The starting design is an 81-residue minibinder that rests its second and third helices against an acidic face of an SIS domain-containing protein from Actinomycetes.

Target: MIDDLTALISQVIDDNHDALDSSAEAIAASGRDGGLIYAAGAGHSLAAVMETFFRAGGLAFVRPLWNDRILPLAGARASTAAEREVGLGAGIAQQAPITDADTVLIFSNSGVNPYPVEIAEHAREQGATVIAMTSVAASATAPKRADHRLFEVADIVLDTAVPAGDVTWPPEAPVTAPASTLLTASLWAAILRRIDTIAPDAPRWKSANVAGTDDLNAALVERFGPRIPEL

Starting design: PSDSKLGELPPEELEKLLKEGDKALKKLLKAARKLVREGKAKGWSDSKIYRKAMKIFFRIEQKFPFLRESFKKALAEMIAA

Folding the sequences together gives this model.
């Protein structure tokens, strides 16, 4: 019974203990080897992509994979149709120079639409490490819209464990309080904490509200800007 | 299941999982030895060899998370050899 949001977060983090360790190791290895983290998602999963990109305490070597077609703020119904369009995810991933030094982090609770699956498949073909944040149970019961489900393609699965439809409240007949964004942000924070232990020198954005940080962030933009167009 | 949850399994289920884990570890080590040999022959860095070998473990980690430290130790020894 999930009627306490803090208990839900704690359970999902605990259940993913080993996969979180492996995700942090993979990301730290990419950073050490001059790779990037590519972060991808469609629709409301772009909130998780945004959380990984260009914010205080976040890693400086994150590059989002996106365009406005999968952004609900640019057209909600069109974005739902776009994530089901065969070829869009593959095309976006192919435009980025993904290599086997990179990690690709994909957010999709259902993990059944072509968009996230095609990105995962392309990333694997390039030899990158693929990490998925997805609900395995919900994905396994959902109708397939691609040749594979996201959890079948990924190297590492961070299981959000939310039911199909993402809603959690009320517990006996859920109709509201979608949890997937809350859980993906929490899992990402758990990865960042682990990286501080195993790679304390990983390049991180500084808060603009602390004196003397503008020069540090400018140096990071100079370092990573050639490879991360959104900077 | 994680190492911390192994003690919660019924004895018969634990024995089966550990036997499957031993078999999986042997397969992982065989695949890792091949990849290390090939990577060294191709001139890959130790870091690249490590990344590629760890992906083999990652794909079975959900079922056999308790193999993580044994695999990492053996892999480090193979790379250093």
């Amino acid at each position: 019974m999930i009627d306490d949001l803090t208990a839900l977060i704690s359970q999902v983090i605990d259940d993913n203990h080993d996969a979180l360790d492996s995700s942090a190791e993979a990301i730290a290895a990419s950073g050490r080897d001059g790779g990037l983290i590519y972060a991808a998602g469609a629709g409301h999963s772009l909130a998780a992509v945004m959380e990984t990109f260009f914010r205080a305490g976040g890693l400086a070597f994150v590059r989002p994979l996106w365009n406005d077609r999968i952004l609900p703020l640019a057209g909600a119904r069109a974005s739902t149709a776009a994530e089901r369009e065969v070829g869009l995810g593959a095309g976006i991933a192919q435009q980025a120079p993904i290599t086997d030094a990179d990690t690709v982090l994909i957010f999709s609770n259902s993990g059944v639409n072509p968009y996230p699956v095609e990105i995962a498949e392309h990333a694997r073909e390039q030899g990158a490490t693929v990490i998925a944040m997805t609900s395995v149970a919900a994905s396994a019961t959902a109708p397939k819209r691609a040749d594979h489900r996201l959890f079948e393609v990924a190297d590492i699965v961070l299981d959000t464990a939310v039911p199909a439809g993402d809603v959690t409240w009320p517990p006996e007949a859920p109709v509201t309080a979608p949890a997937s964004t809350l859980l993906t942000a929490s899992l990402w924070a758990a990865i960042l904490r682990r990286i501080d232990t195993i790679a304390p020198d990983a390049p991180r954005w500084k808060s603009a509200n602390v004196a003397g940080t503008d020069d540090l962030n400018a140096a990071l933009v100079e370092r990573f800007g050639p490879r991360i167009p959104e900077l | 299941p994680s190492d911390s949850k192994l003690g919660e399994l019924p004895p018969e289920e634990l024995e089966k999982l550990l036997k499957e884990g031993d078999k999986a570890l042997k397969k992982l080590l065989k695949a890792a030895r091949k990849l290390v040999r090939e990577g060294k022959a191709k001139g890959w860095s130790d870091s690249k060899i490590y990344r590629k070998a760890m992906k083999i473990f990652f794909r079975i980690e959900q079922k056999f998370p308790f193999l993580r430290e044994s695999f990492k130790k053996a892999l480090a020894e193979m790379i250093a050899a």

On the binder's helix 2, Phe58 lies among the target's Ser22, Ala26, Thr129, Asp155 and Ile156, while basic side chains reach target Asp33, Asp100 and Asp155. Helix 3 runs past target Asp18 to Glu25, and the N-terminal loop touches target Asp15. All structures and outcomes here are predictions from modelled interfaces, not measurements.

## Round 1: E61R and R68K

E61R with R68K is computed to be strongly unfavorable, leaving no reliable pose. Binder Glu61 and Arg68 both hydrogen-bond to target Ser22, and Arg68 also pairs with target Glu25. Disturbing that network may be the cost, but neither substitution is isolated.

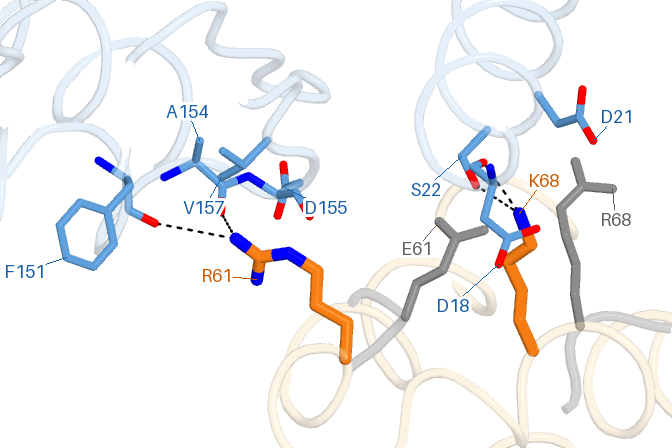
E61R and R68K near target Asp18, Asp21 and Ser22, with old side chains gray, new ones orange and target residues blue. Dashes in these pictures mark polar contacts in a single prediction; some don't hold up in repeat predictions, and the text doesn't count them.

## Round 2: F57N and R59D

Together, F57N and R59D are computed to be highly unfavorable, and no convincing complex forms. Binder Phe57 only grazes target Ser22, whereas Arg59 makes a salt bridge to target Asp155. An aspartate would probably repel that partner, though losing the phenyl ring could also matter.

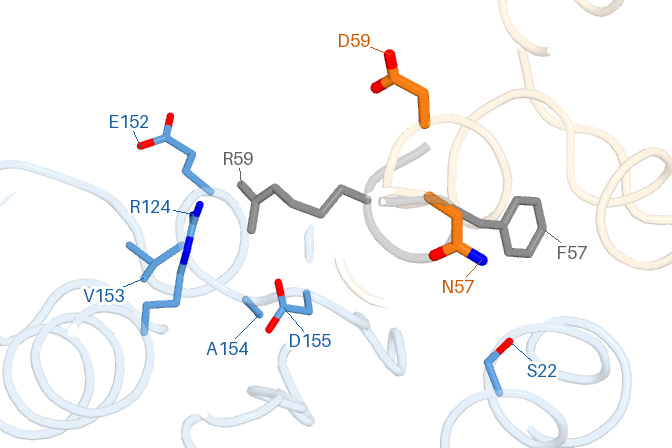
F57N and R59D laid onto the earlier pose, near target Ser22, Arg124 and Asp155.

## Round 3: F58N and R68E

The computed effect of F58N plus R68E is sharply unfavorable. The binder cannot be placed with confidence, and either substitution could explain it: asparagine cannot match the broad packing of binder Phe58, and glutamate turns the charge facing target Glu25 negative.

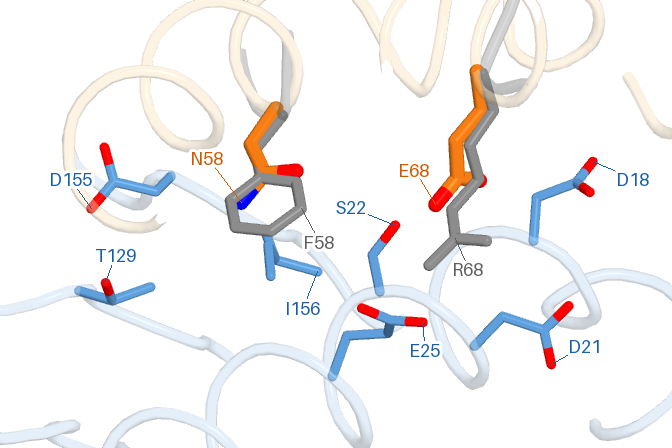
F58N and R68E laid onto the earlier pose, near target Glu25, Thr129 and Ile156.

## Round 4: K52E and F57S

Combining K52E and F57S is computed to be very unfavorable, with the pose left uncertain. Binder Lys52 pairs with target Asp100, so glutamate likely replaces attraction with repulsion. Shrinking binder Phe57 to serine may contribute too.

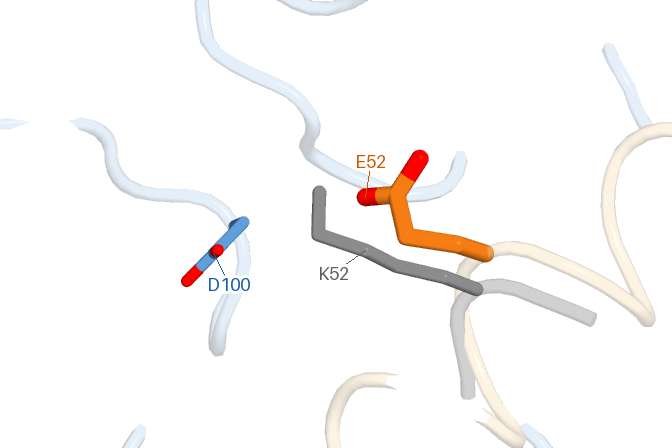
K52E beside target Asp100.

## Round 5: R51E

R51E alone is computed to be strongly unfavorable. Binder Arg51 lies against target Ala29, Asp33 and Ala101, forms salt bridges with Asp33 and Asp100, and hydrogen-bonds to the Asp100 backbone. Glutamate yields no dependable pose, presumably because it puts a negative charge between two carboxylates.

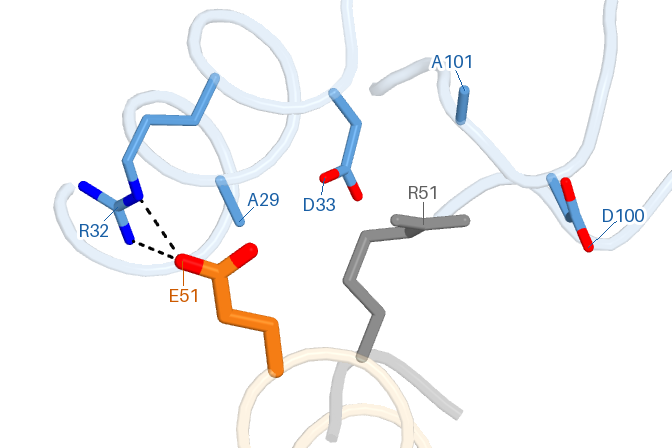
R51E among target Ala29, Asp33, Asp100 and Ala101.

## Round 6: S2E and K5Q

S2E and K5Q are computed to be about neutral, so the start remains the working design. The binder's loop loses Ser2's glancing touch on target Asp18 and Lys5's salt bridge to target Asp15. These contacts apparently add little, as is common for exposed, flexible termini.

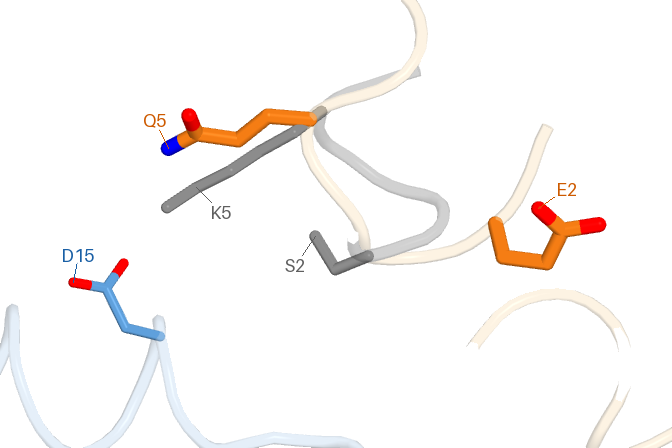
S2E and K5Q near target Asp15, with the old binder laid onto the new pose.

## Round 7: F58Y and R68K

F58Y with R68K is computed to be favorable, and both enter the working design. Binder Tyr58 keeps the phenylalanine's neighbors. Lys68 gives up packing against target Asp21 but holds Ser22 and Glu25, and binder Lys55 now leans on target Thr129. The credit cannot be divided, but lysine is tolerated at 68, which casts suspicion on E61R in round 1.

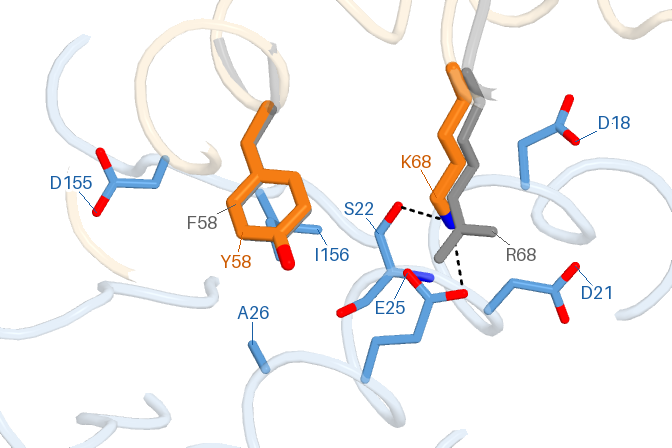
F58Y and R68K near target Ser22, Glu25, Ala26 and Ile156.

## Round 8: Y50E and F57Y

The pair Y50E and F57Y is computed to be favorable and is carried forward. Neither old side chain has a steady target contact in the working design; now Glu50 brushes target Arg32 and Tyr57 brushes target Ser22. Meanwhile, target Asp100 loses its salt bridge to binder Arg51 and its packing with binder Lys52. Attraction to Arg32 may help, but the contacts do not really explain the gain.

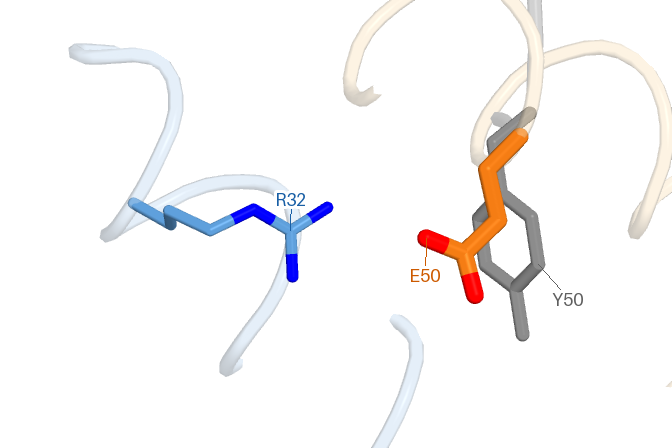
Y50E beside target Arg32.

## Round 9: K52E and R59Y

With K52E and R59Y, the computed result is heavily unfavorable and no trustworthy pose emerges. The pair removes the positive charges that meet target Asp100 and Asp155. This echoes rounds 2 and 4, although neither binder position is tested alone.

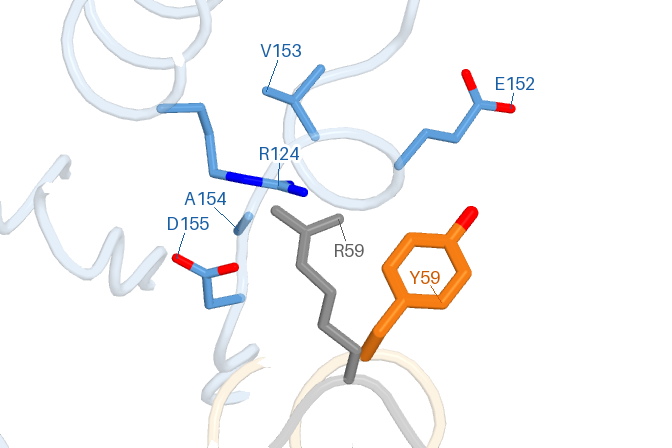
R59Y near target Arg124 and Glu152 through Asp155.

## Round 10: D3R and K55L

D3R plus K55L makes little computed difference and is not kept. Binder Arg3 replaces a like-charge approach to target Asp18 with packing and a salt bridge. Binder Leu55 still rests on target Thr129 and Asp155 but cannot make lysine's hydrogen bonds to the Gly127 and Ala128 backbone. A gain and a loss may be cancelling.

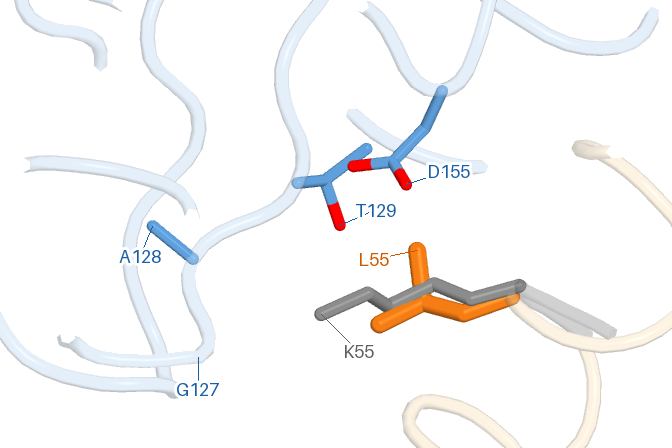
K55L near target Gly127, Ala128, Thr129 and Asp155.

## Round 11: E50Y and K68A

E50Y and K68A together are computed to be strongly unfavorable, with no well-defined pose. Tyrosine at binder position 50 is compatible with the earlier complexes, so alanine is the likelier problem: it cannot replace Lys68's bonds to target Ser22 and Glu25.

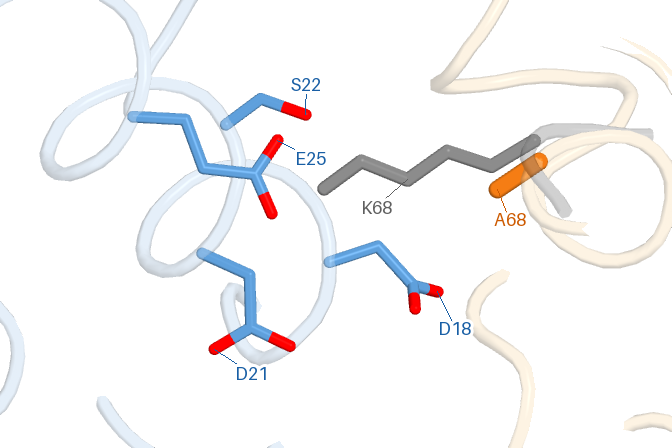
K68A laid onto the earlier pose, near target Ser22 and Glu25.

## Round 12: E15R

E15R is computed to be essentially neutral and is left out. This position on the binder's helix 1 makes no lasting target contact with either side chain. The salt bridge from binder Arg51 to target Asp100 returns, without evident benefit.

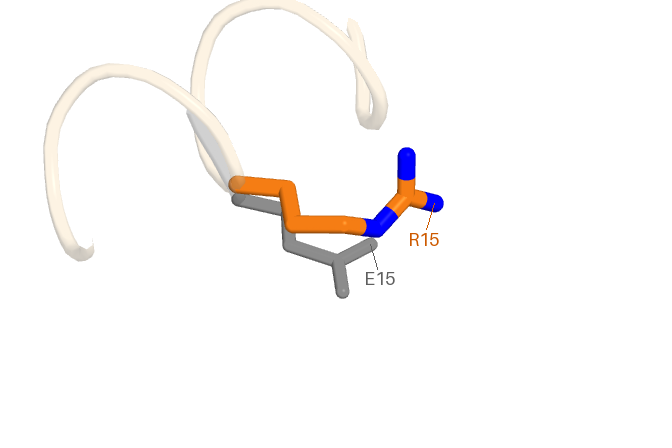
E15R, with no target residue close enough to draw.

## Round 13: R51K

The substitution R51K is computed to be unfavorable. Lysine keeps the salt bridge to target Asp33 and hydrogen-bonds to the backbone of Asp100 and Ala101, but arginine's packing against Ala29, Asp33 and Ala101 disappears. Binder Tyr58 also loses target Ala26. The site seems to reward the broad, flat guanidinium group as well as its charge.

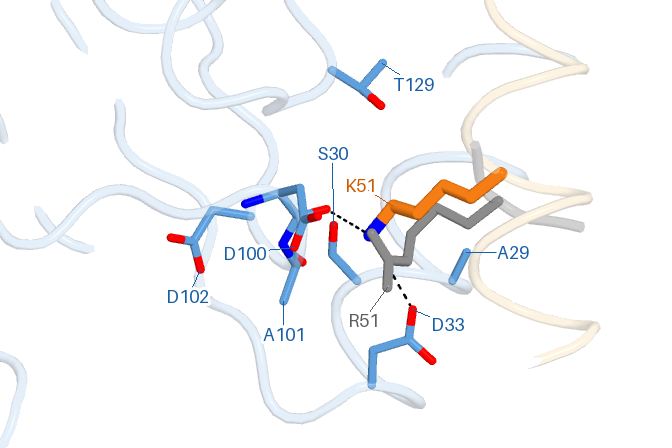
R51K among target Ala29, Asp33, Asp100 and Ala101.

## Round 14: D3S

On its own, D3S is computed to be favorable, and it joins the working design. The backbone hydrogen bond from binder position 3 to target Asp18 persists, while a hydroxyl that bonds to Asp18 replaces a carboxylate of like charge. That exchange plausibly explains the gain. Binder Gln62 also settles against target Val157.

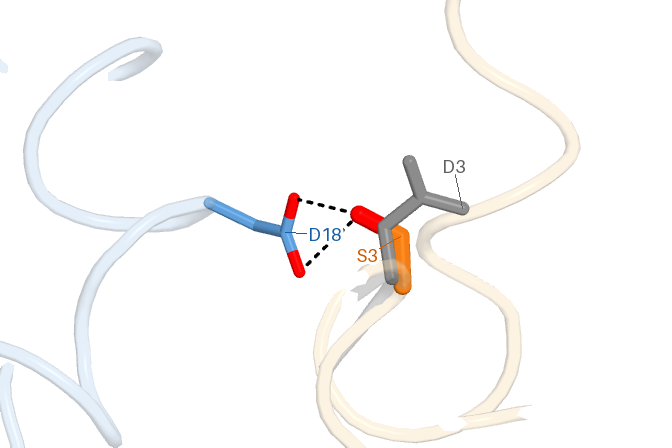
D3S beside target Asp18.

## Round 15: K68Q and K72H

For K68Q with K72H, the computed outcome is very unfavorable. Binder Gln68 still hydrogen-bonds to target Ser22, but His72 has no stable contact, and both salt bridges to target Glu25 vanish. Hydrogen bonding alone appears insufficient for helix 3.

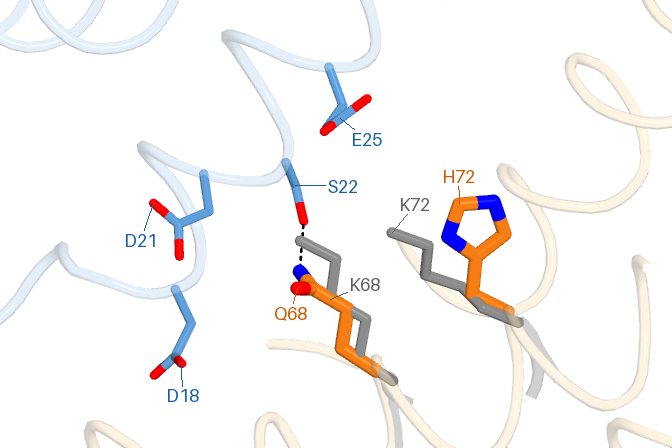
K68Q and K72H near target Ser22 and Glu25.

## Round 16: S3R and K48I

S3R combined with K48I is computed to be unfavorable. Binder Arg3 trades serine's side-chain hydrogen bond for packing and a salt bridge with target Asp18. Binder Ile48 loses lysine's bridge to target Asp100 and only skims Asp33. Packing is also lost between binder Lys55 and target Asp155, and between binder Tyr58 and target Thr129. The losses seem to outweigh the new bridge, though the two substitutions cannot be separated.

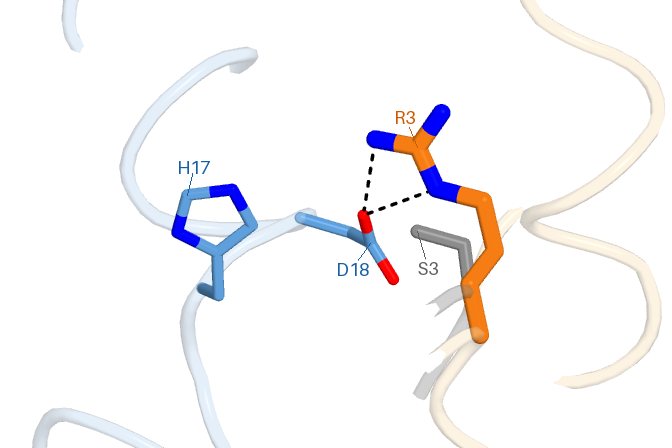
S3R near target His17 and Asp18.

## What this target wants

The best design is that of round 14, carrying D3S, Y50E, F57Y, F58Y and R68K. Its predicted binding is far more favorable than that of the start.

Final design: PSSSKLGELPPEELEKLLKEGDKALKKLLKAARKLVREGKAKGWSDSKIERKAMKIYYRIEQKFPFLKESFKKALAEMIAA

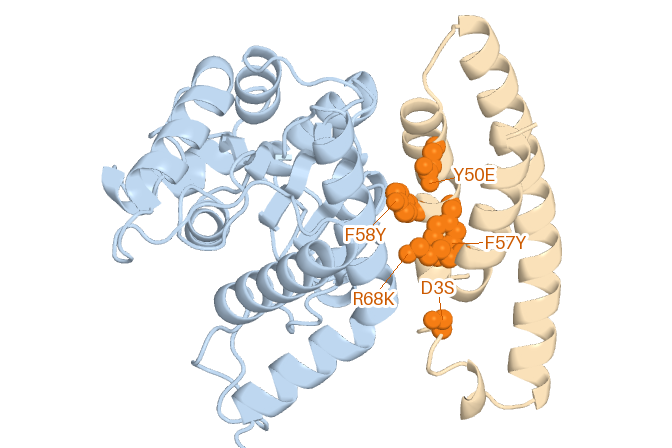
The whole final complex, with the target pale blue, the binder pale orange and side chains that differ from the start as orange spheres.

The predictions favor an aromatic ring at binder position 58, flanked by positive charges matched to the target's carboxylates. The clearest case is binder Arg51, between target Asp33 and Asp100, where even lysine falls short. Paired substitutions also support binder Lys48 and Lys52 at target Asp100, binder Arg59 at target Asp155, and binder Lys68 and Lys72 at target Glu25.

Near target Asp18 and Ser22, the models favor hydrogen-bonding partners: serine over aspartate at binder position 3 and, less certainly, the existing Glu61. The binder's Glu50, Tyr57 and Tyr58 belong to favorable pairs, with their individual contributions unresolved, while positions 2, 5 and 15 appear tolerant. Above all, the predictions argue against reversing or removing the positive charges that meet the target's acids along helices 2 and 3, and they show no benefit from simply adding arginine elsewhere.